A helical surface that mixes hydrocarbon with charge poses a double problem: a partner must cover the nonpolar side chains without leaving nearby charged groups buried and unpaired. The co-chaperone protein HscB homolog from Myxococcota presents such a site, with leucines and a methionine set among glutamates and arginines. The binder is a 74-residue miniprotein. Every structure described here, and every gain, loss or neutral effect, is a computational estimate.

Target sequence: MERASSSNDAFGLLGLPAQFDLDPSVIEAAFFDKSKELHPDRFASAPAAERVAALSRSRALNDAYQTLKKPVARAEYLLARAGVTIGDNEQLDPAFLMEILELREELAEARVAKRTSEIEKLCAAMKARRKASLDSLPSLFEANDLSAIKTQLILLRYIDRYLEECDAALDED

Starting binder: SPSYYRRLRRLYKLLQRLAESAGEEQQEEIQEAIEEFLENVQKAFGGDEGDEDEDEFEEFIRRVTRLIKRFQSQ

The binder's first helix lies along target Met98 to Glu109, and its second reaches Pro94, Leu97, Leu101, Tyr158 and the loop around Glu90. Residues numbered above 74 always belong to the target. Each trial mutates the template, meaning the best design so far.

The first trial, p.Glu39Ala, shortens a second-helix glutamate that grazes target Asn89. The variant is predicted to keep the template's affinity, and the template stays. Alanine makes no lasting contact, so the original touch probably contributes little.

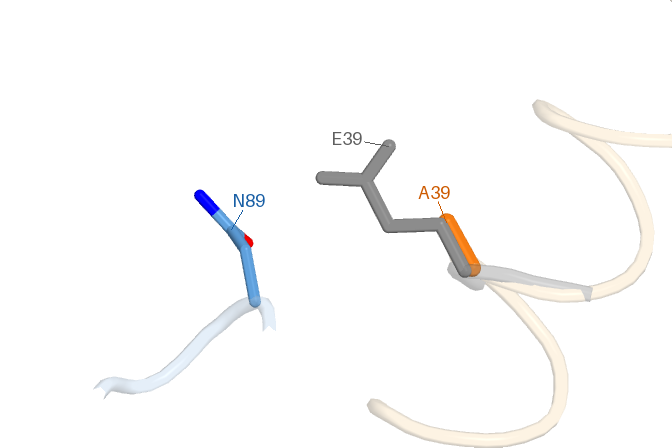
Binder p.Glu39Ala beside target Asn89, with the old side chain gray, the new one orange and target residues blue. The close-ups each come from a single predicted structure, whose polar contacts are dashed; the discussion ignores those that don't recur across predictions.

The second trial combines p.Arg6Phe, p.Leu8Tyr and p.Gly46Lys. Arg6 forms salt bridges with target Glu105 and Glu109, Leu8 rests on Leu101, and Gly46 brushes Arg157, Tyr158 and Arg161. According to the structural model, binding decreases sharply. No reliable pose emerges. Removing salt bridges and bringing lysine toward arginines could both be costly.

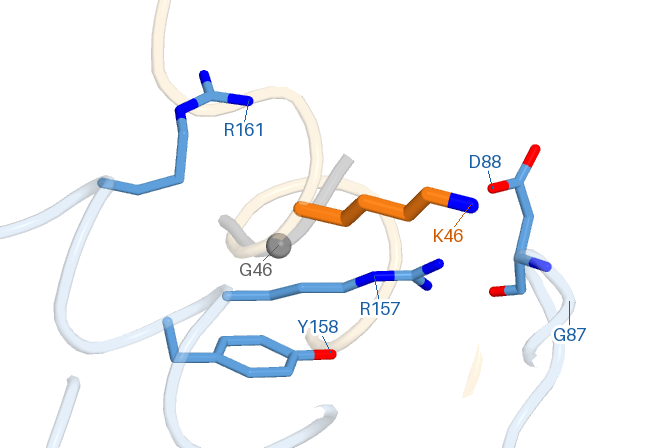
p.Gly46Lys, overlaid on the earlier pose, near target Asp88, Arg157, Tyr158 and Arg161.

Next come p.Pro2Arg, p.Arg9Lys, p.Glu39Gln and p.Gln42Ile. Pro2 meets target Ala108 and Glu109, Arg9 lies across Leu101 and Glu102 while pairing with Glu105, and Glu39 skims Asn89. Gln42 hydrogen-bonds to the backbone of Glu90 and Leu92. The set is a large predicted loss, and its placement is uncertain. Isoleucine's side chain cannot make those hydrogen bonds, which is one possible cause.

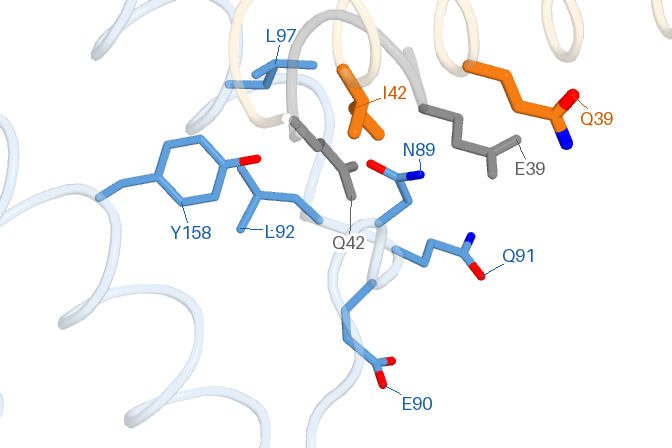
p.Gln42Ile and p.Glu39Gln with target Asn89 to Leu92, Leu97 and Tyr158.

The fourth trial joins p.Pro2Gly, p.Tyr5Glu, p.Leu38Tyr and p.Glu49Asp. Pro2 sits against target Ala108 and Glu109, Tyr5 covers Leu101, Arg104, Glu105 and Ala108, Leu38 touches Pro94, and Glu49 grazes Asp88 and Arg161. The variant is expected to lose affinity. Glu5 gains a salt bridge to Arg104 and Tyr38 a hydrogen bond to the Leu92 backbone, but the pose shifts, Gly2 scarcely reaches the target, and Gln42 loses its bonds to that loop. The new polar contacts apparently fail to repay the disruption.

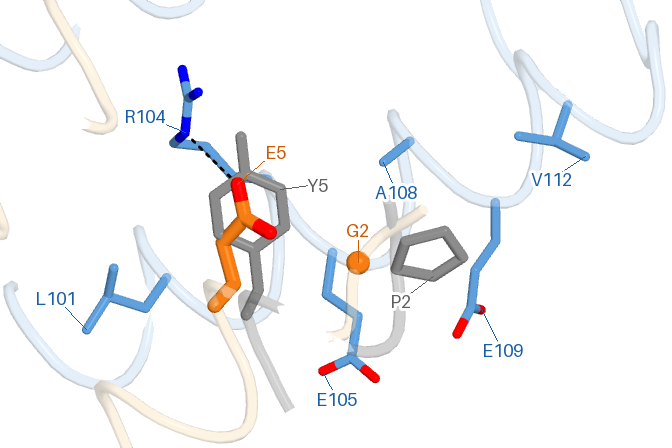
p.Tyr5Glu and p.Pro2Gly facing target Leu101, Arg104, Glu105, Ala108 and Glu109.

The fifth trial, p.Gln42Arg, replaces the glutamine that bonds to the target's Glu90 and Leu92 backbone and lies against Gln91, Leu97 and Tyr158. In the model, binding increases, and this variant becomes the template. Arginine keeps the Glu90 bond and the packing against Gln91 and Leu97, and adds a hydrogen bond to Asn89, as does binder Glu39. Its long stem and hydrogen-donating tip probably suit a loop rich in oxygen acceptors.

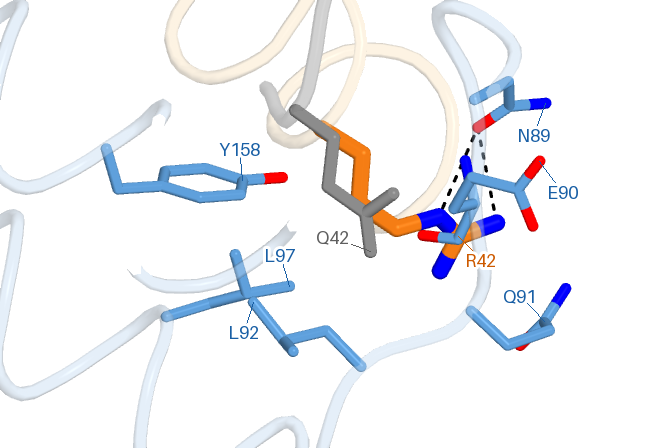
p.Gln42Arg with target Asn89 to Leu92, Leu97 and Tyr158.

In the sixth trial, p.Arg6Gly, p.Phe37Lys and p.Glu39Lys replace the partner of target Glu105 and Glu109, a ring just touching Met98, and the new partner of Asn89. The combination is a large computed loss, with no dependable pose. Glycine removes the salt bridges and may loosen the helix, although either lysine could share the blame.

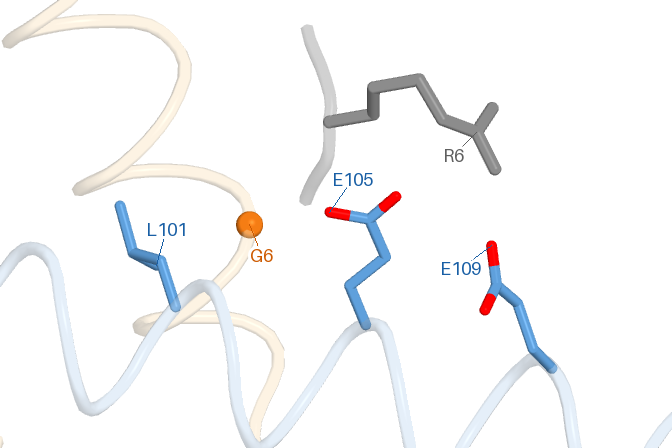
p.Arg6Gly, overlaid on the earlier pose, opposite target Leu101, Glu105 and Glu109.

The seventh trial makes p.Arg6Ser, p.Leu8Ile, p.Arg42Gln and p.Phe45Tyr. The arginines hold the target's glutamates and Asn89 loop, Leu8 touches Leu101, and Phe45 lies against Leu101, Arg104 and Tyr158. The variant is predicted to lose much affinity. Gln42 hydrogen-bonds extensively and Tyr45 keeps the ring's neighbors, but the pose moves, Ser6 disengages, Ile8 meets Met98 instead, and binder Pro2 and Tyr5 leave Ala108. A weakened grip by the first helix may compound the reversal of an earlier gain.

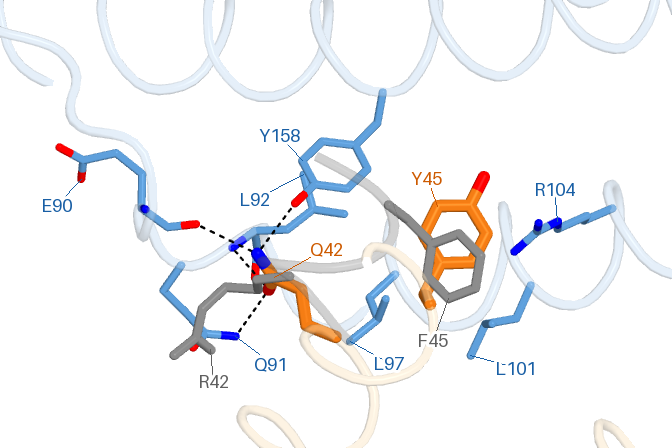
p.Arg42Gln and p.Phe45Tyr among target Glu90 to Leu92, Leu97, Leu101, Arg104 and Tyr158.

The eighth trial applies p.Phe45Leu, p.Gly46Leu and p.Asp48Pro where the second helix ends. Phe45 contacts target Leu101, Arg104 and Tyr158, while Gly46 and Asp48 only skim the region around Arg157 and Arg161. According to the model, binding increases, and all three enter the template. Leu45 also reaches Ile100, Leu46 covers Arg157 and Tyr158, and their backbones hydrogen-bond to Arg104 and Arg161, respectively. Binder Tyr5 gains a bond to Arg104, while Pro48 has no stable contact. Better filling of the space beside Tyr158 is a plausible cause, but the credit cannot be divided.

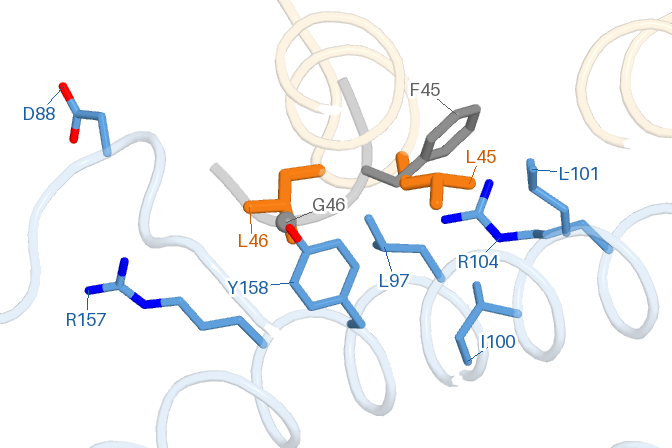
p.Phe45Leu and p.Gly46Leu with target Ile100, Leu101, Arg104, Arg157 and Tyr158.

The ninth trial introduces p.Arg6His, p.Arg42Tyr, p.Leu45Glu and p.Leu46Ser, replacing the arginines at target Glu105 and Asn89 and both leucines beside Tyr158. This is a large predicted loss, and the complex has no trustworthy arrangement. Among several likely penalties, glutamate would bring charge against Ile100 and Leu101.

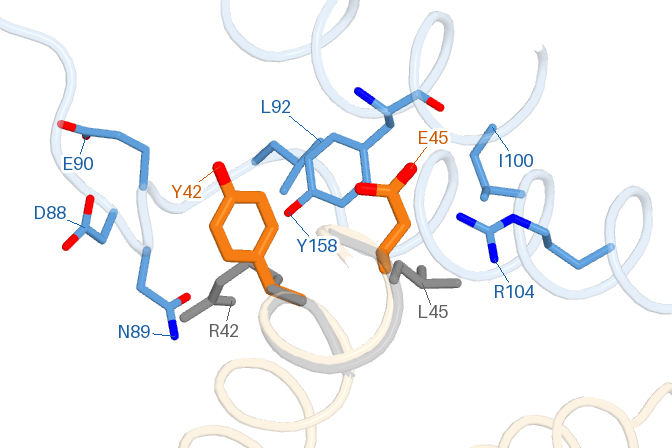
p.Leu45Glu and p.Arg42Tyr, overlaid on the earlier pose, near target Asn89, Glu90, Ile100, Arg104 and Tyr158.

The tenth trial, p.Glu49Pro, alters a loop residue with no persistent target contact. The variant is expected to keep the template's affinity and is not carried forward. Proline merely brushes target Glu165, suggesting a tolerant position.

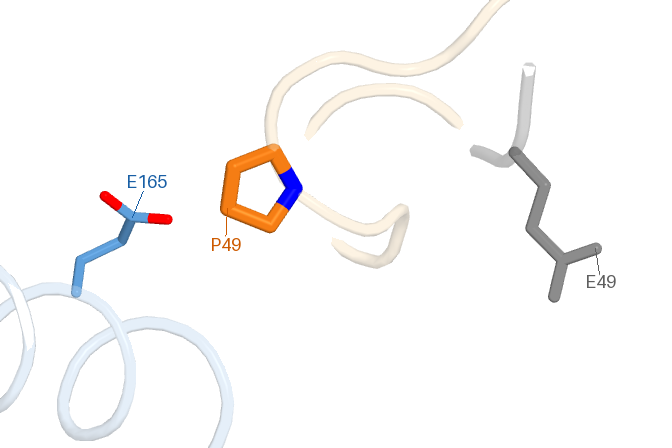
p.Glu49Pro near target Glu165, with the old binder overlaid on the new pose.

The eleventh trial combines p.Tyr5Ala, p.Leu8Met, p.Arg9Phe and p.Lys43Pro. Tyr5, Leu8 and Arg9 all contact target Leu101, with Tyr5 bonded to Arg104 and Arg9 paired with Glu105; Lys43 grazes Asn89. Modelled binding falls steeply, leaving the pose unresolved. Lost packing, a lost salt bridge and a proline within a helix are all candidate causes.

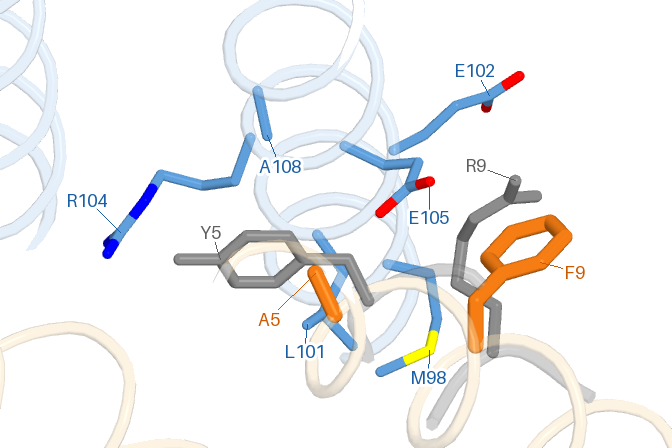
p.Tyr5Ala and p.Arg9Phe opposite target Leu101, Glu102, Arg104 and Glu105.

The twelfth trial makes p.Pro2Asp, p.Arg6Gln, p.Val41Thr and p.Arg42Lys. Pro2 and Arg6 meet the target around Glu109, Val41 touches Leu101, and Arg42 bonds to Asn89 and Glu90. The set is a large computed loss. Lys42 preserves those bonds and Thr41 still touches Leu101, but Asp2 disengages and Gln6 forms no salt bridge. Making the binder more negative opposite the glutamates probably hurts.

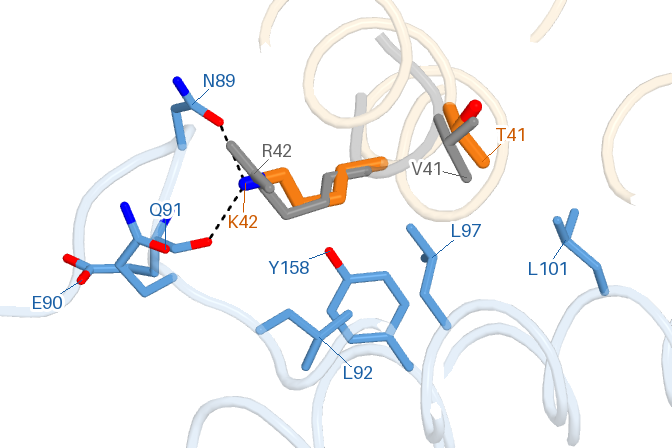
p.Arg42Lys and p.Val41Thr with target Asn89, Glu90, Leu97, Leu101 and Tyr158.

In the thirteenth trial, p.Tyr5Met replaces the ring bonded to target Arg104, while p.Leu45Trp and p.Leu46Trp enlarge the leucines beside Tyr158. The variant is predicted to lose much affinity. Both tryptophans lie against Tyr158 and Arg161, but Met5 lacks the hydrogen bond, and binder Leu8 and Arg9 lose Leu101. The bulky rings may make local contacts at the expense of the overall fit.

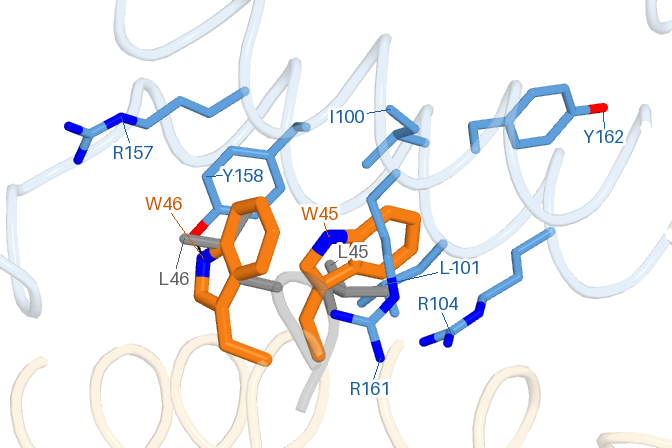
p.Leu45Trp and p.Leu46Trp among target Ile100, Leu101, Arg104, Arg157, Tyr158 and Arg161.

The fourteenth trial joins p.Tyr12Val, p.Lys43Arg and p.Leu45Tyr. Tyr12 covers target Met98, Lys43 skims Asn89, and Leu45 sits among Ile100, Leu101, Arg104 and Tyr158. According to the model, binding decreases greatly, and no convincing pose is found. Valine may leave Met98 uncovered, and tyrosine's hydroxyl may be unwelcome where phenylalanine and leucine are accommodated.

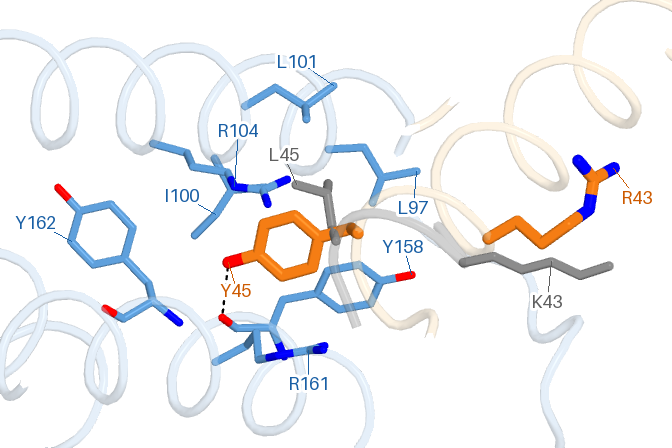
p.Leu45Tyr and p.Lys43Arg with target Leu97, Ile100, Leu101, Arg104 and Tyr158.

The fifteenth trial, p.Ala19Leu, changes a first-helix residue that does not engage the target. It is predicted to be binding-neutral, and the template stands. Leucine makes no contact either, so its extra hydrocarbon presumably has nothing on the target to cover.

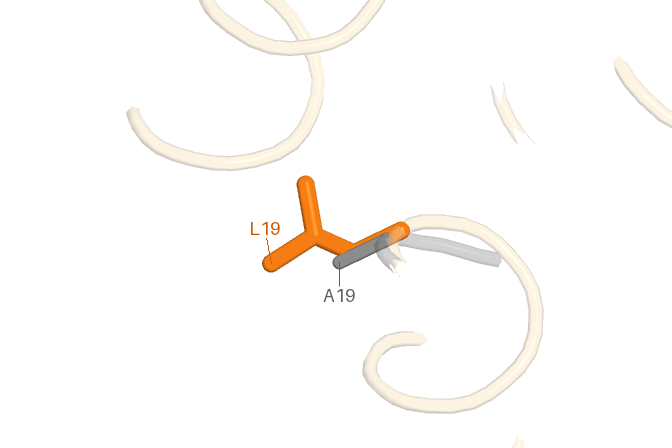
p.Ala19Leu, with no target residue near enough to draw.

The sixteenth trial, p.Lys13Tyr, replaces another first-helix residue without a regular target partner. The variant is expected to match the template's affinity and is set aside. The ring only grazes target Met98, probably too lightly to matter.

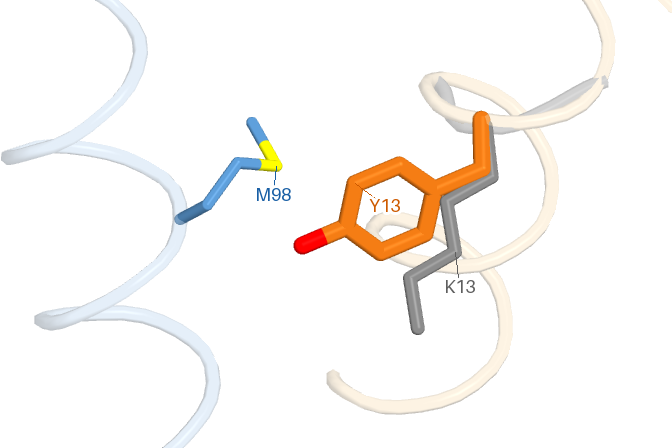
p.Lys13Tyr beside target Met98.

The seventeenth trial combines p.Lys13Tyr with p.Pro2Ala, p.Asn40Leu and p.Gly47Thr. Pro2 rests on target Ala108 and Glu109, Gly47 brushes Arg161, and Lys13 and Asn40 are unengaged. In the model, binding increases, and all four join the template. Ala2 keeps proline's contacts, Tyr13 again skims Met98, Leu40 stays clear of the target, and the Thr47 backbone hydrogen-bonds to Arg104. Binder Val41 gains Met98 and Leu45 gains Leu97, though Arg42 loses its Glu90 bond. Since p.Lys13Tyr alone is neutral, the gain probably depends on the others, perhaps through a better-seated second helix.

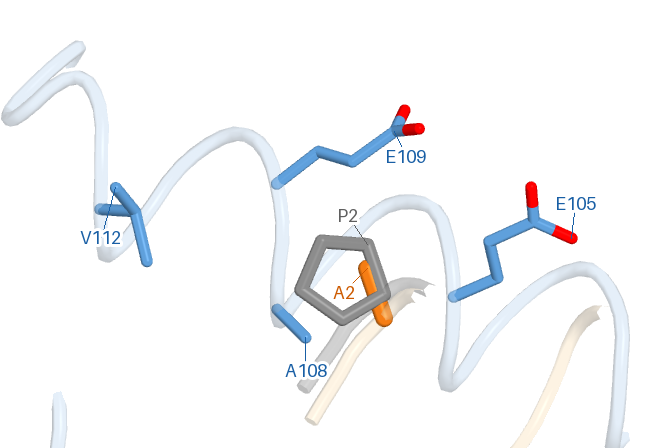
p.Pro2Ala near target Glu105, Ala108, Glu109 and Val112.

The eighteenth trial makes p.Tyr5Leu, p.Val41Thr and p.Pro48Lys. Tyr5 bonds to target Arg104, Val41 touches Met98 and Leu101, and Pro48 now rests on Arg161. The set is a predicted loss. Leu5 keeps the packing but not the hydrogen bond, Thr41 moves to Leu97, Lys48 lies against the like-charged Arg161, and binder Thr47 lets go of Arg104. Weaker pairing with that arginine and poorer cover of Leu101 may both contribute.

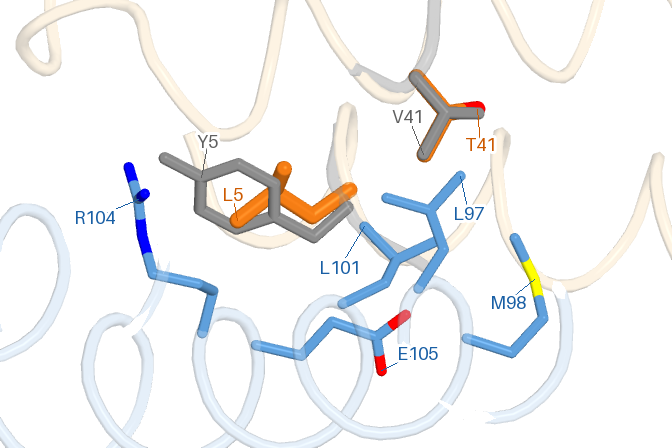
p.Tyr5Leu and p.Val41Thr with target Leu97, Met98, Leu101, Arg104 and Glu105.

The best design is therefore the template from the seventeenth trial, carrying p.Pro2Ala, p.Lys13Tyr, p.Asn40Leu, p.Gln42Arg, p.Phe45Leu, p.Gly46Leu, p.Gly47Thr and p.Asp48Pro. It is predicted to bind far better than the starting binder, and its interface is modelled with confidence.

Final binder: SASYYRRLRRLYYLLQRLAESAGEEQQEEIQEAIEEFLELVRKALLTPEGDEDEDEFEEFIRRVTRLIKRFQSQ

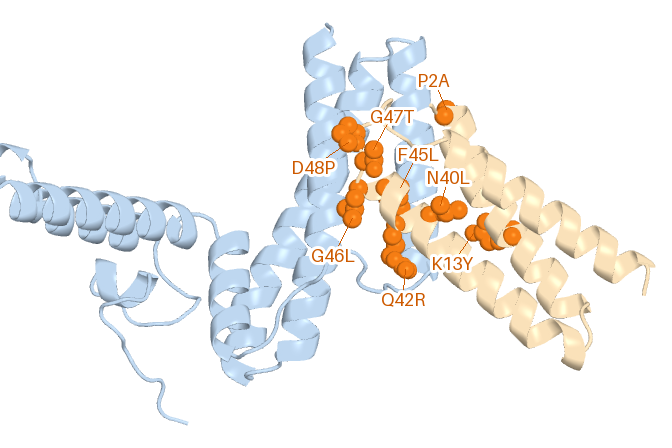
The final complex, with the target pale blue, the binder pale orange and side chains that differ from the start shown as orange spheres.

The predictions favor a nonpolar center with polar partners around it. Binder Leu8, Tyr12, Leu38, Val41, Leu45 and Leu46 cover the target's surface from Pro94 to Leu101 and across to Tyr158, with medium-sized aliphatic side chains preferred at 45 and 46. Tyr5 both covers Leu101 and hydrogen-bonds to target Arg104, which also engages the binder backbone at 45 and 47. Arg6 and Arg9 supply positive charge opposite target Glu105 and Glu109, and a small nonpolar residue at position 2 fits against Ala108. Arginine at 42, facing the target's Asn89 loop, is the only improvement traced to a single mutation.

The changes to avoid are inferred from combinations and are less certain individually: removing Arg6, Arg9 or Tyr5, placing an acid at position 2, making position 41 polar, or putting charge, tyrosine or tryptophan at 45. Single changes at the fringe, such as those at binder positions 13, 19 and 49, leave predicted affinity about where it is.